Designing a minibinder against a SiaC family protein

A tyrosine stands on a helix of our target, between a hydrophobic patch and a stretch of loops carrying acidic side chains. The target is a SiaC family regulatory phosphoprotein domain-containing protein from Reichenbachiella, and the sequence may cover only one domain.

Target: MEKFLSTPSHTTPYIYFNPEDELLEMKGNSTLVNAREVFGELYQALGNFKKSIYPKLQVNIQLDYFNTSTYKCLLETMIYLKEMKSAGKSIVVNWYYSMEDEDALEQGEDIAQLSGMHLNLVGV

Starting binder, 75 residues: NLKKLLREEAKKYGPEVDYEKIIEAAIDMLEVLFDRAGIPFDEENRPLIESMGLLLFRVFVKINQKLLEYRKKQQ

In silico complex, binder last:
């Protein structure tokens, strides 16, 4: 089953996707001008996962700083996850935010509203 | 119309952000959302287009403000 790994840098986040682990994880900062350059490969892997018999995915997201290009990609990711959940997969999304960062909490609330995907908002 | 509405909303914010790029990005994303939902992007759905457009625009403005503040602190 297709996996995906993005190695973190100054402008790119850590992303780990492995259907065998039932895990998608994103951490760090994402300020790349065209975030599609990173998220595009993730979308291909998620497309294969959607068609597969794998029944579950846990999604953990903790992004400290990200730009509009990344937010658009995150929102598209959440819509895709909502479609999988509506089709019967067990999808759980945890949105981690620093309790010192009120904007991060609000960003999670907004993405849930815009995408229709339920997010567990977890203060750390 | 929608751009005009978003330009009016932009007046509530300071000058440090490129609001025309944000308006363009918000409309582009809004069209994606409507396409994925199967809802026509037309006059019949104008109230929904305007309400979601304002929400998305405000979200993008806040993202840019936070990023600018972060970059200032790094200097």
């Amino acid at each position: 089953m297709e996996k995906f790994l993005s190695t973190p840098s100054h402008t790119t986040p850590y992303i780990y996707f492995n259907p065998e682990d039932e895990l998608l994880e994103m951490k760090g900062n994402s300020t790349l001008v065209n975030a599609r350059e990173v998220f595009g490969e993730l979308y291909q892997a998620l497309g294969n996962f959607k068609k597969s018999i794998y029944p579950k995915l846990q999604v953990n997201i903790q992004l400290d700083y990200f730009n509009t290009s990344t937010y658009k990609c995150l929102l598209e990711t959440m819509i895709y996850l909502k479609e999988m959940k509506s089709a019967g997969k067990s999808i759980v999304v945890n949105w981690y935010y620093s309790m010192e960062d009120e904007d991060a909490l609000e960003q999670g609330e907004d993405i849930a509203q815009l995408s229709g995907m339920h997010l567990n908002l977890v203060g750390v | 119309n929608l751009k005009k509405l978003l330009r009016e909303e932009a007046k509530k914010y300071g000058p440090e952000v490129d609001y025309e790029k944000i308006i363009e990005a918000a409309i582009d994303m809004l069209e994606v959302l409507f396409d994925r939902a199967g809802i026509p992007f037309d006059e019949e759905n104008r109230p929904l287009i305007e309400s979601m457009g304002l929400l998305l625009f405000r979200v993008f403005v806040k993202i840019n403000q936070k990023l600018l503040e972060y970059r200032k602190k790094q200097q």

All structures and binding outcomes here are computed, not measured.

That tyrosine is Tyr71, and the binder's third helix meets it with Val59, Phe60 and Ile63. From the same helix, Lys62 and Lys66 form salt bridges to the target's Glu106 and Asp101. The binder's second helix lays Met29 and Leu33 against target Leu75. Each trial changes the best design so far, which we call the parent.

Trial 1. We begin with L33D+L56A, on the second and third helices, and the modelled interface deteriorates sharply. In the parent, Leu33 rests against target Leu75 and Ile79, while Leu56 only grazes target Leu75 and Leu114. The variant cannot be placed reliably. Burying a carboxylate in this hydrophobic patch is probably costly, though shortening Leu56 may contribute.

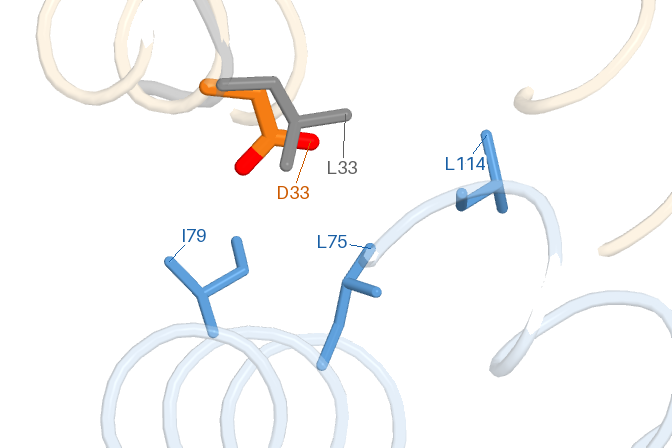
L33D is overlaid on the parent's pose near target Leu75, Ile79 and Leu114, with the old side chain gray, the new one orange and target residues blue. The close-ups each come from a single predicted structure, whose polar contacts are dashed; the text follows the consensus of the predictions, so the two can differ.

Trial 2. With K62R+N64T, both on the third helix, the modelled interface holds steady. Arg62 keeps the salt bridge to target Glu106 and also reaches Asp103, while Thr64 gives up the asparagine's hydrogen bond to target Thr68. Gain and loss may cancel, or both may be minor. We keep the parent.

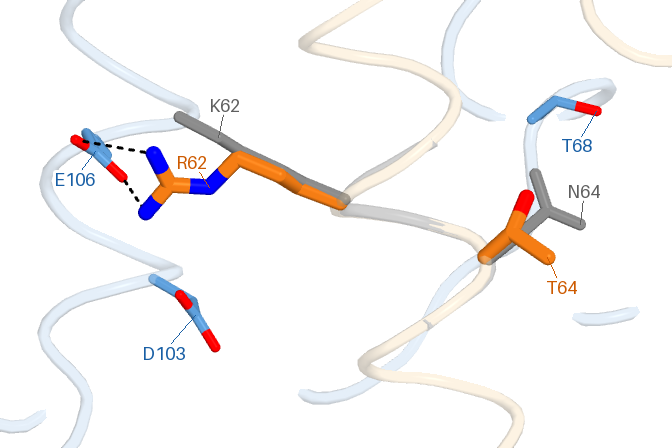
K62R+N64T is shown with target Thr68, Asp103 and Glu106.

Trial 3. R36H+R71Q leaves the modelled interface much as it was, and is not adopted. On the second helix, His36 still leans on target Ile79 and replaces the salt bridge to Glu83 with a hydrogen bond and packing, apparently an adequate exchange. Binder position 71 loses a faint contact with target Thr31, and binder Leu55 slips off target Gln113.

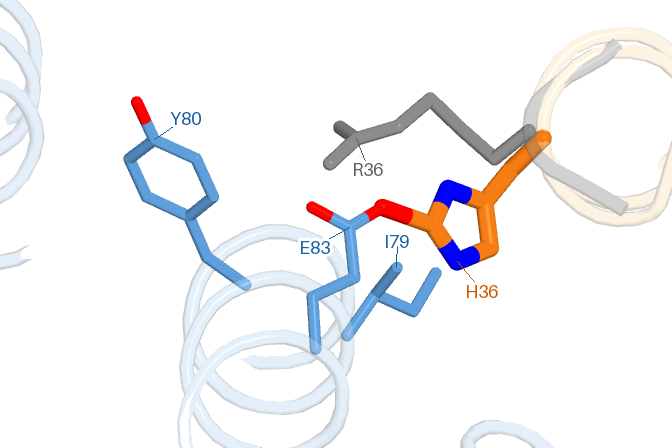
R36H appears beside target Ile79, Tyr80 and Glu83.

Trial 4. L33F+R36W puts aromatic rings on the second helix, and the modelled interface deteriorates greatly. Both rings touch target Ile79, but the packing against Leu75 and the salt bridge to Glu83 disappear. A new contact between binder Leu56 and target Leu114 does not compensate. Shape seems to matter here as well as hydrophobicity, although we cannot blame either ring alone.

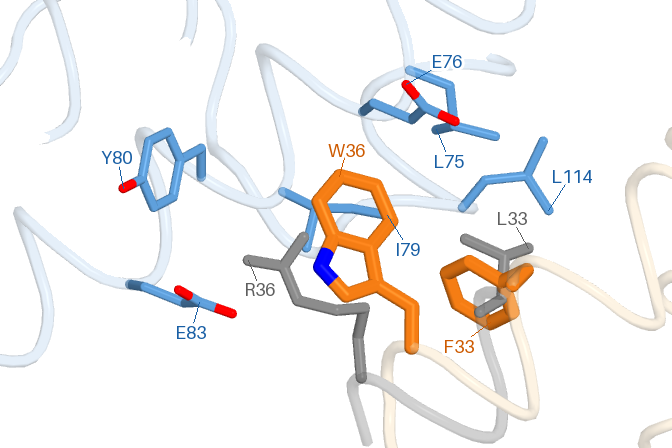
L33F+R36W is drawn with target residues including Leu75, Ile79 and Glu83.

Trial 5. Under M29R+Y70L, the modelled interface deteriorates severely, and no dependable binding arrangement emerges. The parent's Met29 lies against target Lys72 and Leu75, so arginine would bring positive charge next to a lysine and a nonpolar surface. That is a plausible cause, but the binder also loses the Tyr70 ring that sits against target Tyr65.

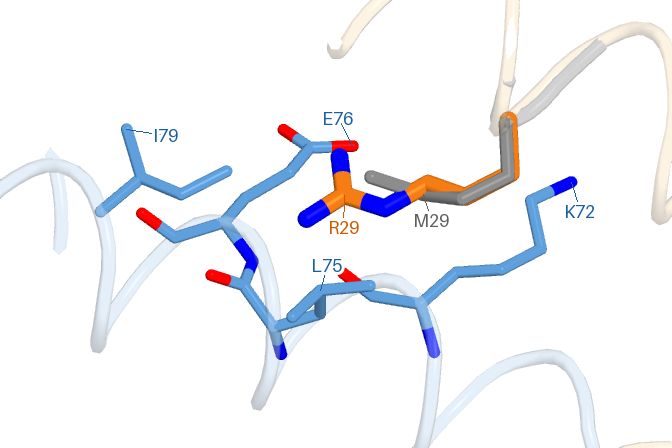
M29R is superimposed on the parent's pose beside target Lys72, Leu75, Glu76 and Ile79.

Trial 6. Next comes L54I+Y70R, on the third helix, and the modelled interface is essentially unchanged. Position 54 makes no lasting contact in either form. Arg70 lies against target Tyr65 as the tyrosine did, and binder Leu67 now joins it. Arginine's long chain and flat tip can suit an aromatic neighbour, but the parent stays.

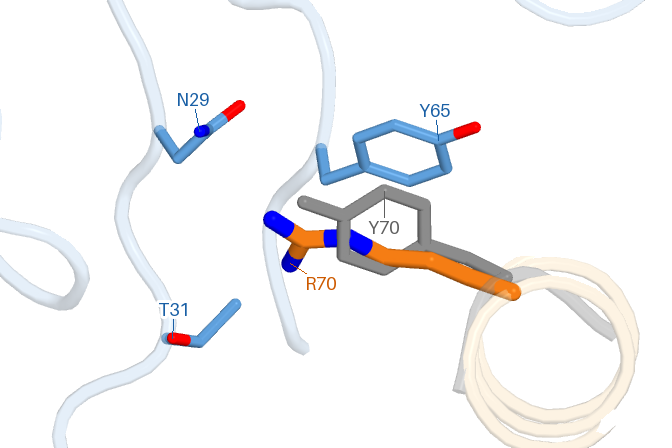
Y70R is shown near target Asn29, Thr31 and Tyr65.

Trial 7. L33D+L55F makes the modelled interface deteriorate sharply, leaving the binder's placement uncertain. Aspartate again replaces the leucine that covers target Leu75 and Ile79, which strengthens our suspicion from trial 1. Any effect of enlarging binder Leu55, which sits against target Gln113 and Leu114, cannot be separated out.

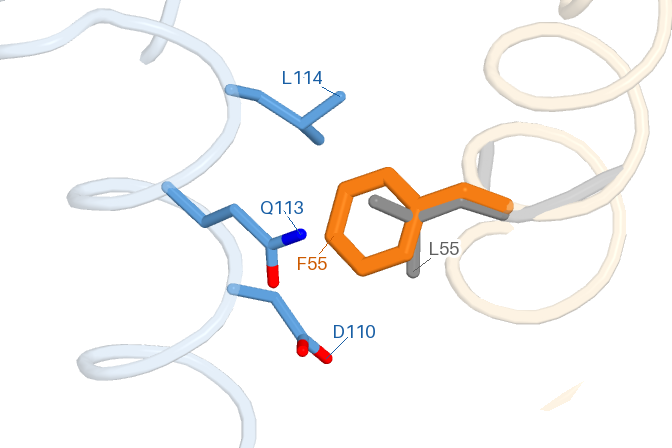
L55F is laid over the parent's pose with target Asp110, Gln113 and Leu114.

Trial 8. With L55F+K66E, the modelled interface again deteriorates greatly, and there is no trustworthy pose to inspect. The parent's Lys66 pairs with target Asp101 and touches Tyr65 and Asp103, so a glutamate there would probably be repelled. The bulkier Phe55 could also be at fault.

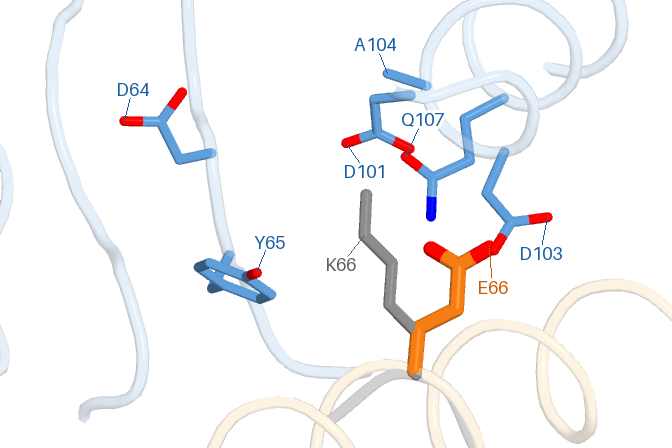
K66E is overlaid on the parent's pose near target Asp64, Tyr65, Asp101 and Asp103.

Trial 9. We try A25E+Q74L, and the modelled interface improves. On the second helix, Ala25 scarcely reaches target Thr68 and Lys72, whereas Glu25 hydrogen-bonds to the threonine and lies along the lysine. Binder Ile63 also gains contact with target Thr68, while position 74, near the binder's end, loses a glancing touch with target His10. The glutamate is the likelier contributor, though it is not tested alone. Both substitutions enter the parent.

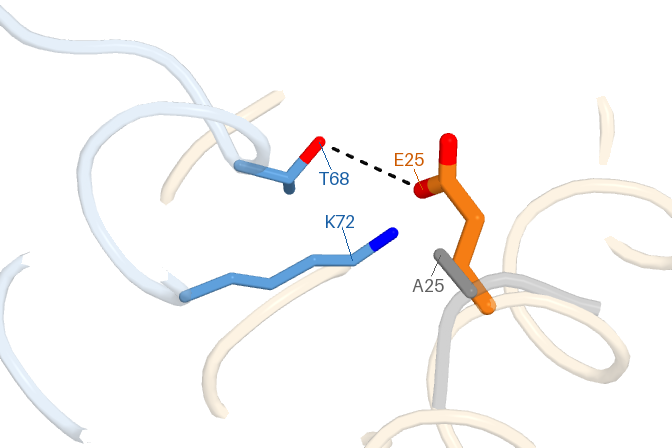
A25E appears with target Thr68 and Lys72.

Trial 10. L55I+Y70R improves the modelled interface and becomes the new parent. Ile55 touches target Asp110, Gln113 and Leu114, just as the leucine does in the outgoing parent. Arg70 stays on target Tyr65, and binder Leu67 gains contact with that ring. The same gain brought no benefit in trial 6, so isoleucine's shape may be helping, but the parents differ and the contacts do not settle it.

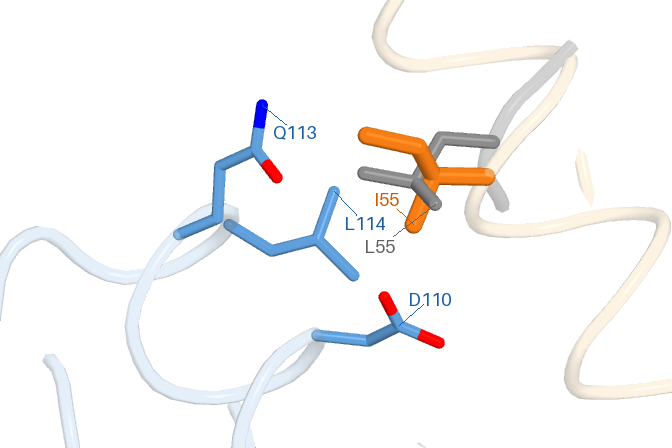
L55I is drawn beside target Asp110, Gln113 and Leu114.

Trial 11. With V59A+K66R, both on the third helix, the modelled interface improves. Like the lysine, Arg66 hydrogen-bonds to the backbone of target Asp64, rests on Tyr65 and pairs with Asp101, but it adds a salt bridge to Asp103. Its broad charged group plausibly suits this acidic cluster. Ala59 keeps target Tyr71 and lets go of Asp110, while binder Lys62 settles against target Glu106. We cannot divide the credit, and both substitutions carry forward.

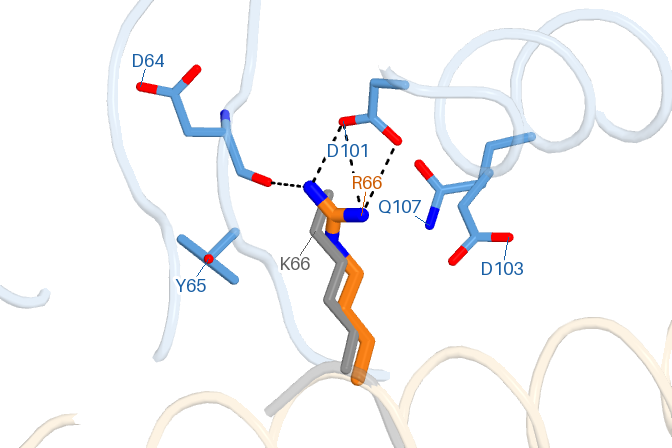
K66R is shown among target Asp64, Tyr65, Asp101, Asp103 and Gln107.

Trial 12. F60V+N64H leaves the modelled interface about level, so the parent remains. Phe60 spans target Thr68, Tyr71 and Lys72, while valine merely brushes Thr68, as does either residue at binder position 64. The second helix may compensate: its Glu25 and Met29 meet target Thr68, and its Asp28 pairs with target Lys72. However, binder Met29 and Lys62 lose their packing against target Leu75 and Glu106, respectively.

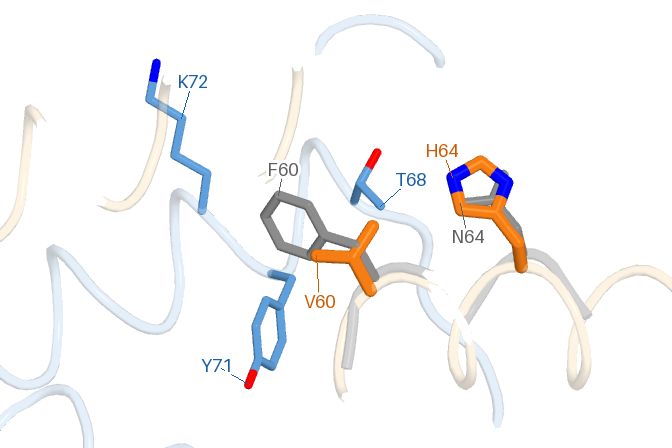
F60V+N64H appears with target Thr68, Tyr71 and Lys72.

Trial 13. After E25D+L67P, the modelled interface deteriorates. Asp25 preserves the salt bridge that Glu25 makes with target Lys72 in this parent. Leu67 covers target Tyr65, Phe66 and Asn67, whereas proline only skims Tyr65. Binder Leu56 and Ile63 also lose target Tyr71 and Phe66, respectively, although Arg70 gains a salt bridge to target Asp101. Proline may distort the third helix, but a cost from Asp25 remains possible.

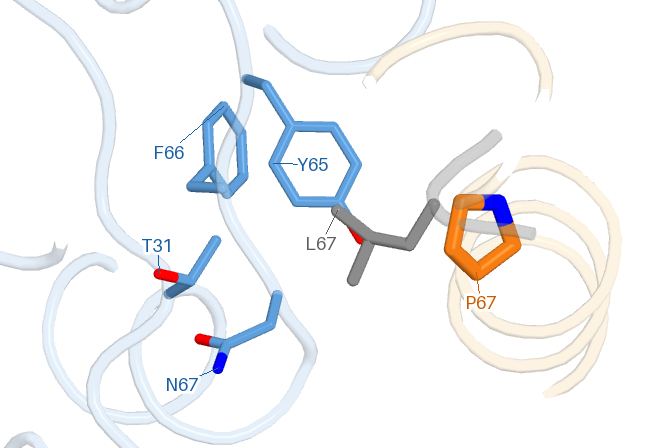
L67P is drawn near target Thr31, Tyr65, Phe66 and Asn67.

Trial 14. V17L+D42A, in the binder's loops, makes no appreciable difference to the modelled interface and is not kept. Neither position engages the target consistently, before or after. Binder Arg66 loses its salt bridge to target Asp103 without evident cost, which cautions us against attributing trial 11 to that bridge alone.

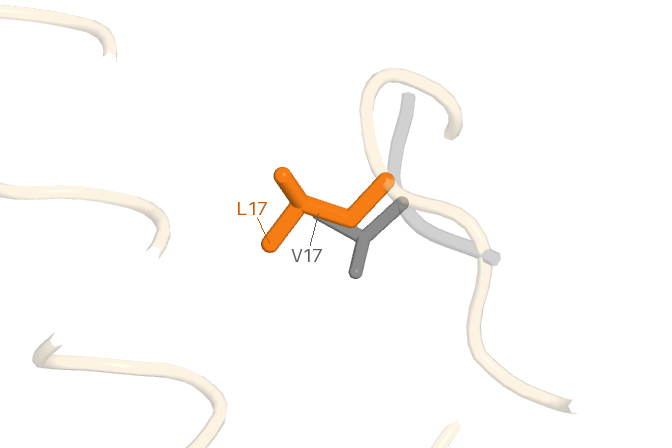
V17L is shown with no target residue close enough to draw.

Trial 15. With K4D+M52H, the modelled interface neither improves nor deteriorates noticeably, and the parent stands. Position 4, on the first helix, has no stable contact with the target. On the third helix, His52 takes over the methionine's contact with target Leu114, which may explain the tolerance. Binder Lys62 loses its packing against target Glu106.

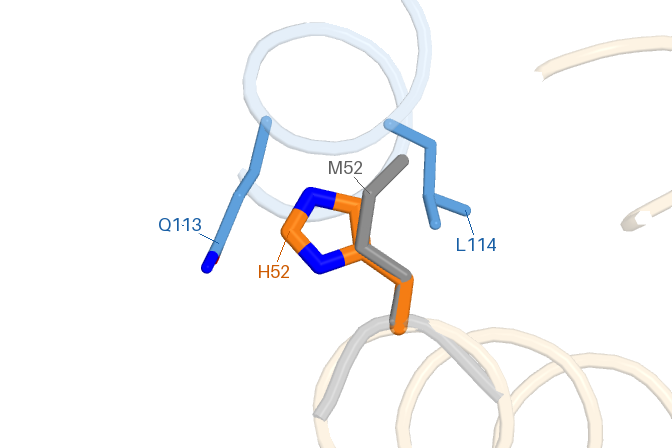
M52H appears beside target Gln113 and Leu114.

Trial 16. E25R+R66E reverses two charges, and the modelled interface deteriorates severely. Arg25 forfeits the salt bridge to target Lys72 and only grazes Thr68. Glu66 loses the whole network with target Asp64, Tyr65, Asp101 and Asp103, and binder Leu56, Lys62 and Leu67 lose packing too. Each new side chain carries the same charge as its former partners, so repulsion is a reasonable reading at both places.

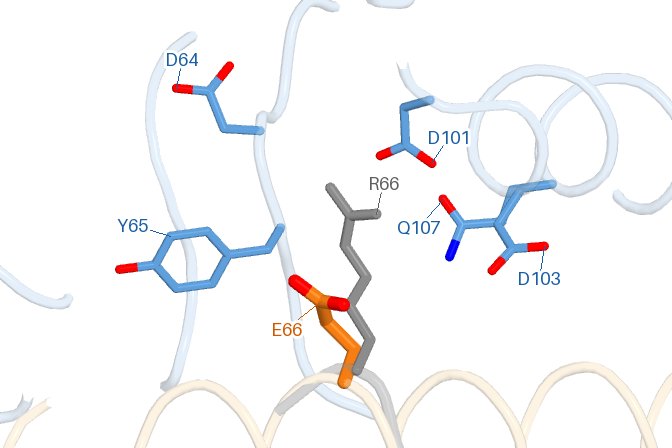
R66E is shown with target Asp64, Tyr65, Asp101, Asp103 and Gln107.

Trial 17. With E25D+I55N, the modelled interface deteriorates. Asp25 retains the salt bridge to target Lys72 and also rests against Thr68. Where isoleucine covers target Asp110, Gln113 and Leu114, Asn55 hardly reaches Gln113 and Leu114. Binder Leu33 and Met52 also lose target Leu114, and binder Leu56 loses target Tyr71. A polar amide probably loosens this hydrophobic cluster, though Asp25 features in trial 13's setback as well.

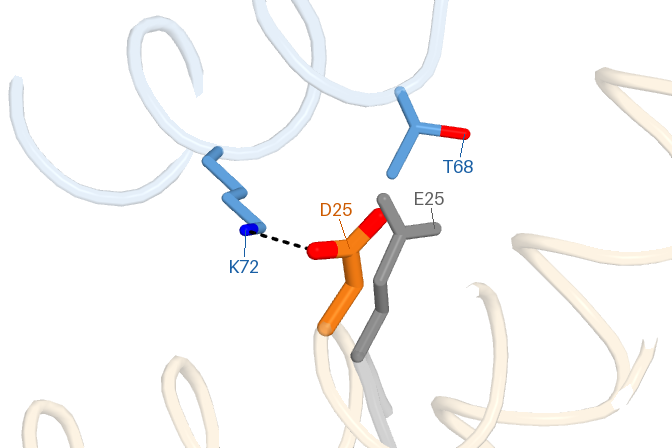
E25D is drawn with target Thr68 and Lys72.

The best design is therefore the one from trial 11, carrying A25E+L55I+V59A+K66R+Y70R+Q74L. Its modelled interface is greatly improved over the start and is predicted with confidence.

Final binder: NLKKLLREEAKKYGPEVDYEKIIEEAIDMLEVLFDRAGIPFDEENRPLIESMGLILFRAFVKINQRLLERRKKLQ

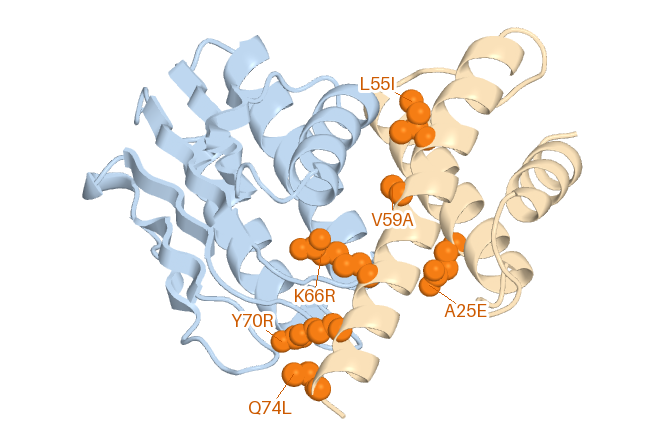
The final complex shows the target in pale blue and the binder in pale orange, with side chains that differ from the start as orange spheres.

So what does this target want? The predictions favor a hydrophobic centre flanked by complementary charges. The binder's Met29, Leu33, Met52, Ile55 and Leu56 cover the patch around target Leu75 and Leu114, with medium-sized aliphatic side chains preferred at 33 and 55. Its Leu56, Ala59, Phe60 and Ile63 surround target Tyr71, and its Leu67 and Arg70 rest on target Tyr65. Around these, the favored design offers Glu25 to target Lys72, Arg66 to target Asp101 and Asp103, Arg36 to target Glu83, and Lys62 to target Glu106. Histidine at binder position 36 or 52, valine at 60 and arginine at 62 appear tolerated.

Since every substitution comes paired with another, the warnings are inferences. On the binder, the predictions most consistently disfavor negative charge at 33 or 66. They also argue for caution with positive charge at 25 or 29, the shorter aspartate at 25, large rings at 33 and 36 together, phenylalanine or asparagine at 55, and proline at 67.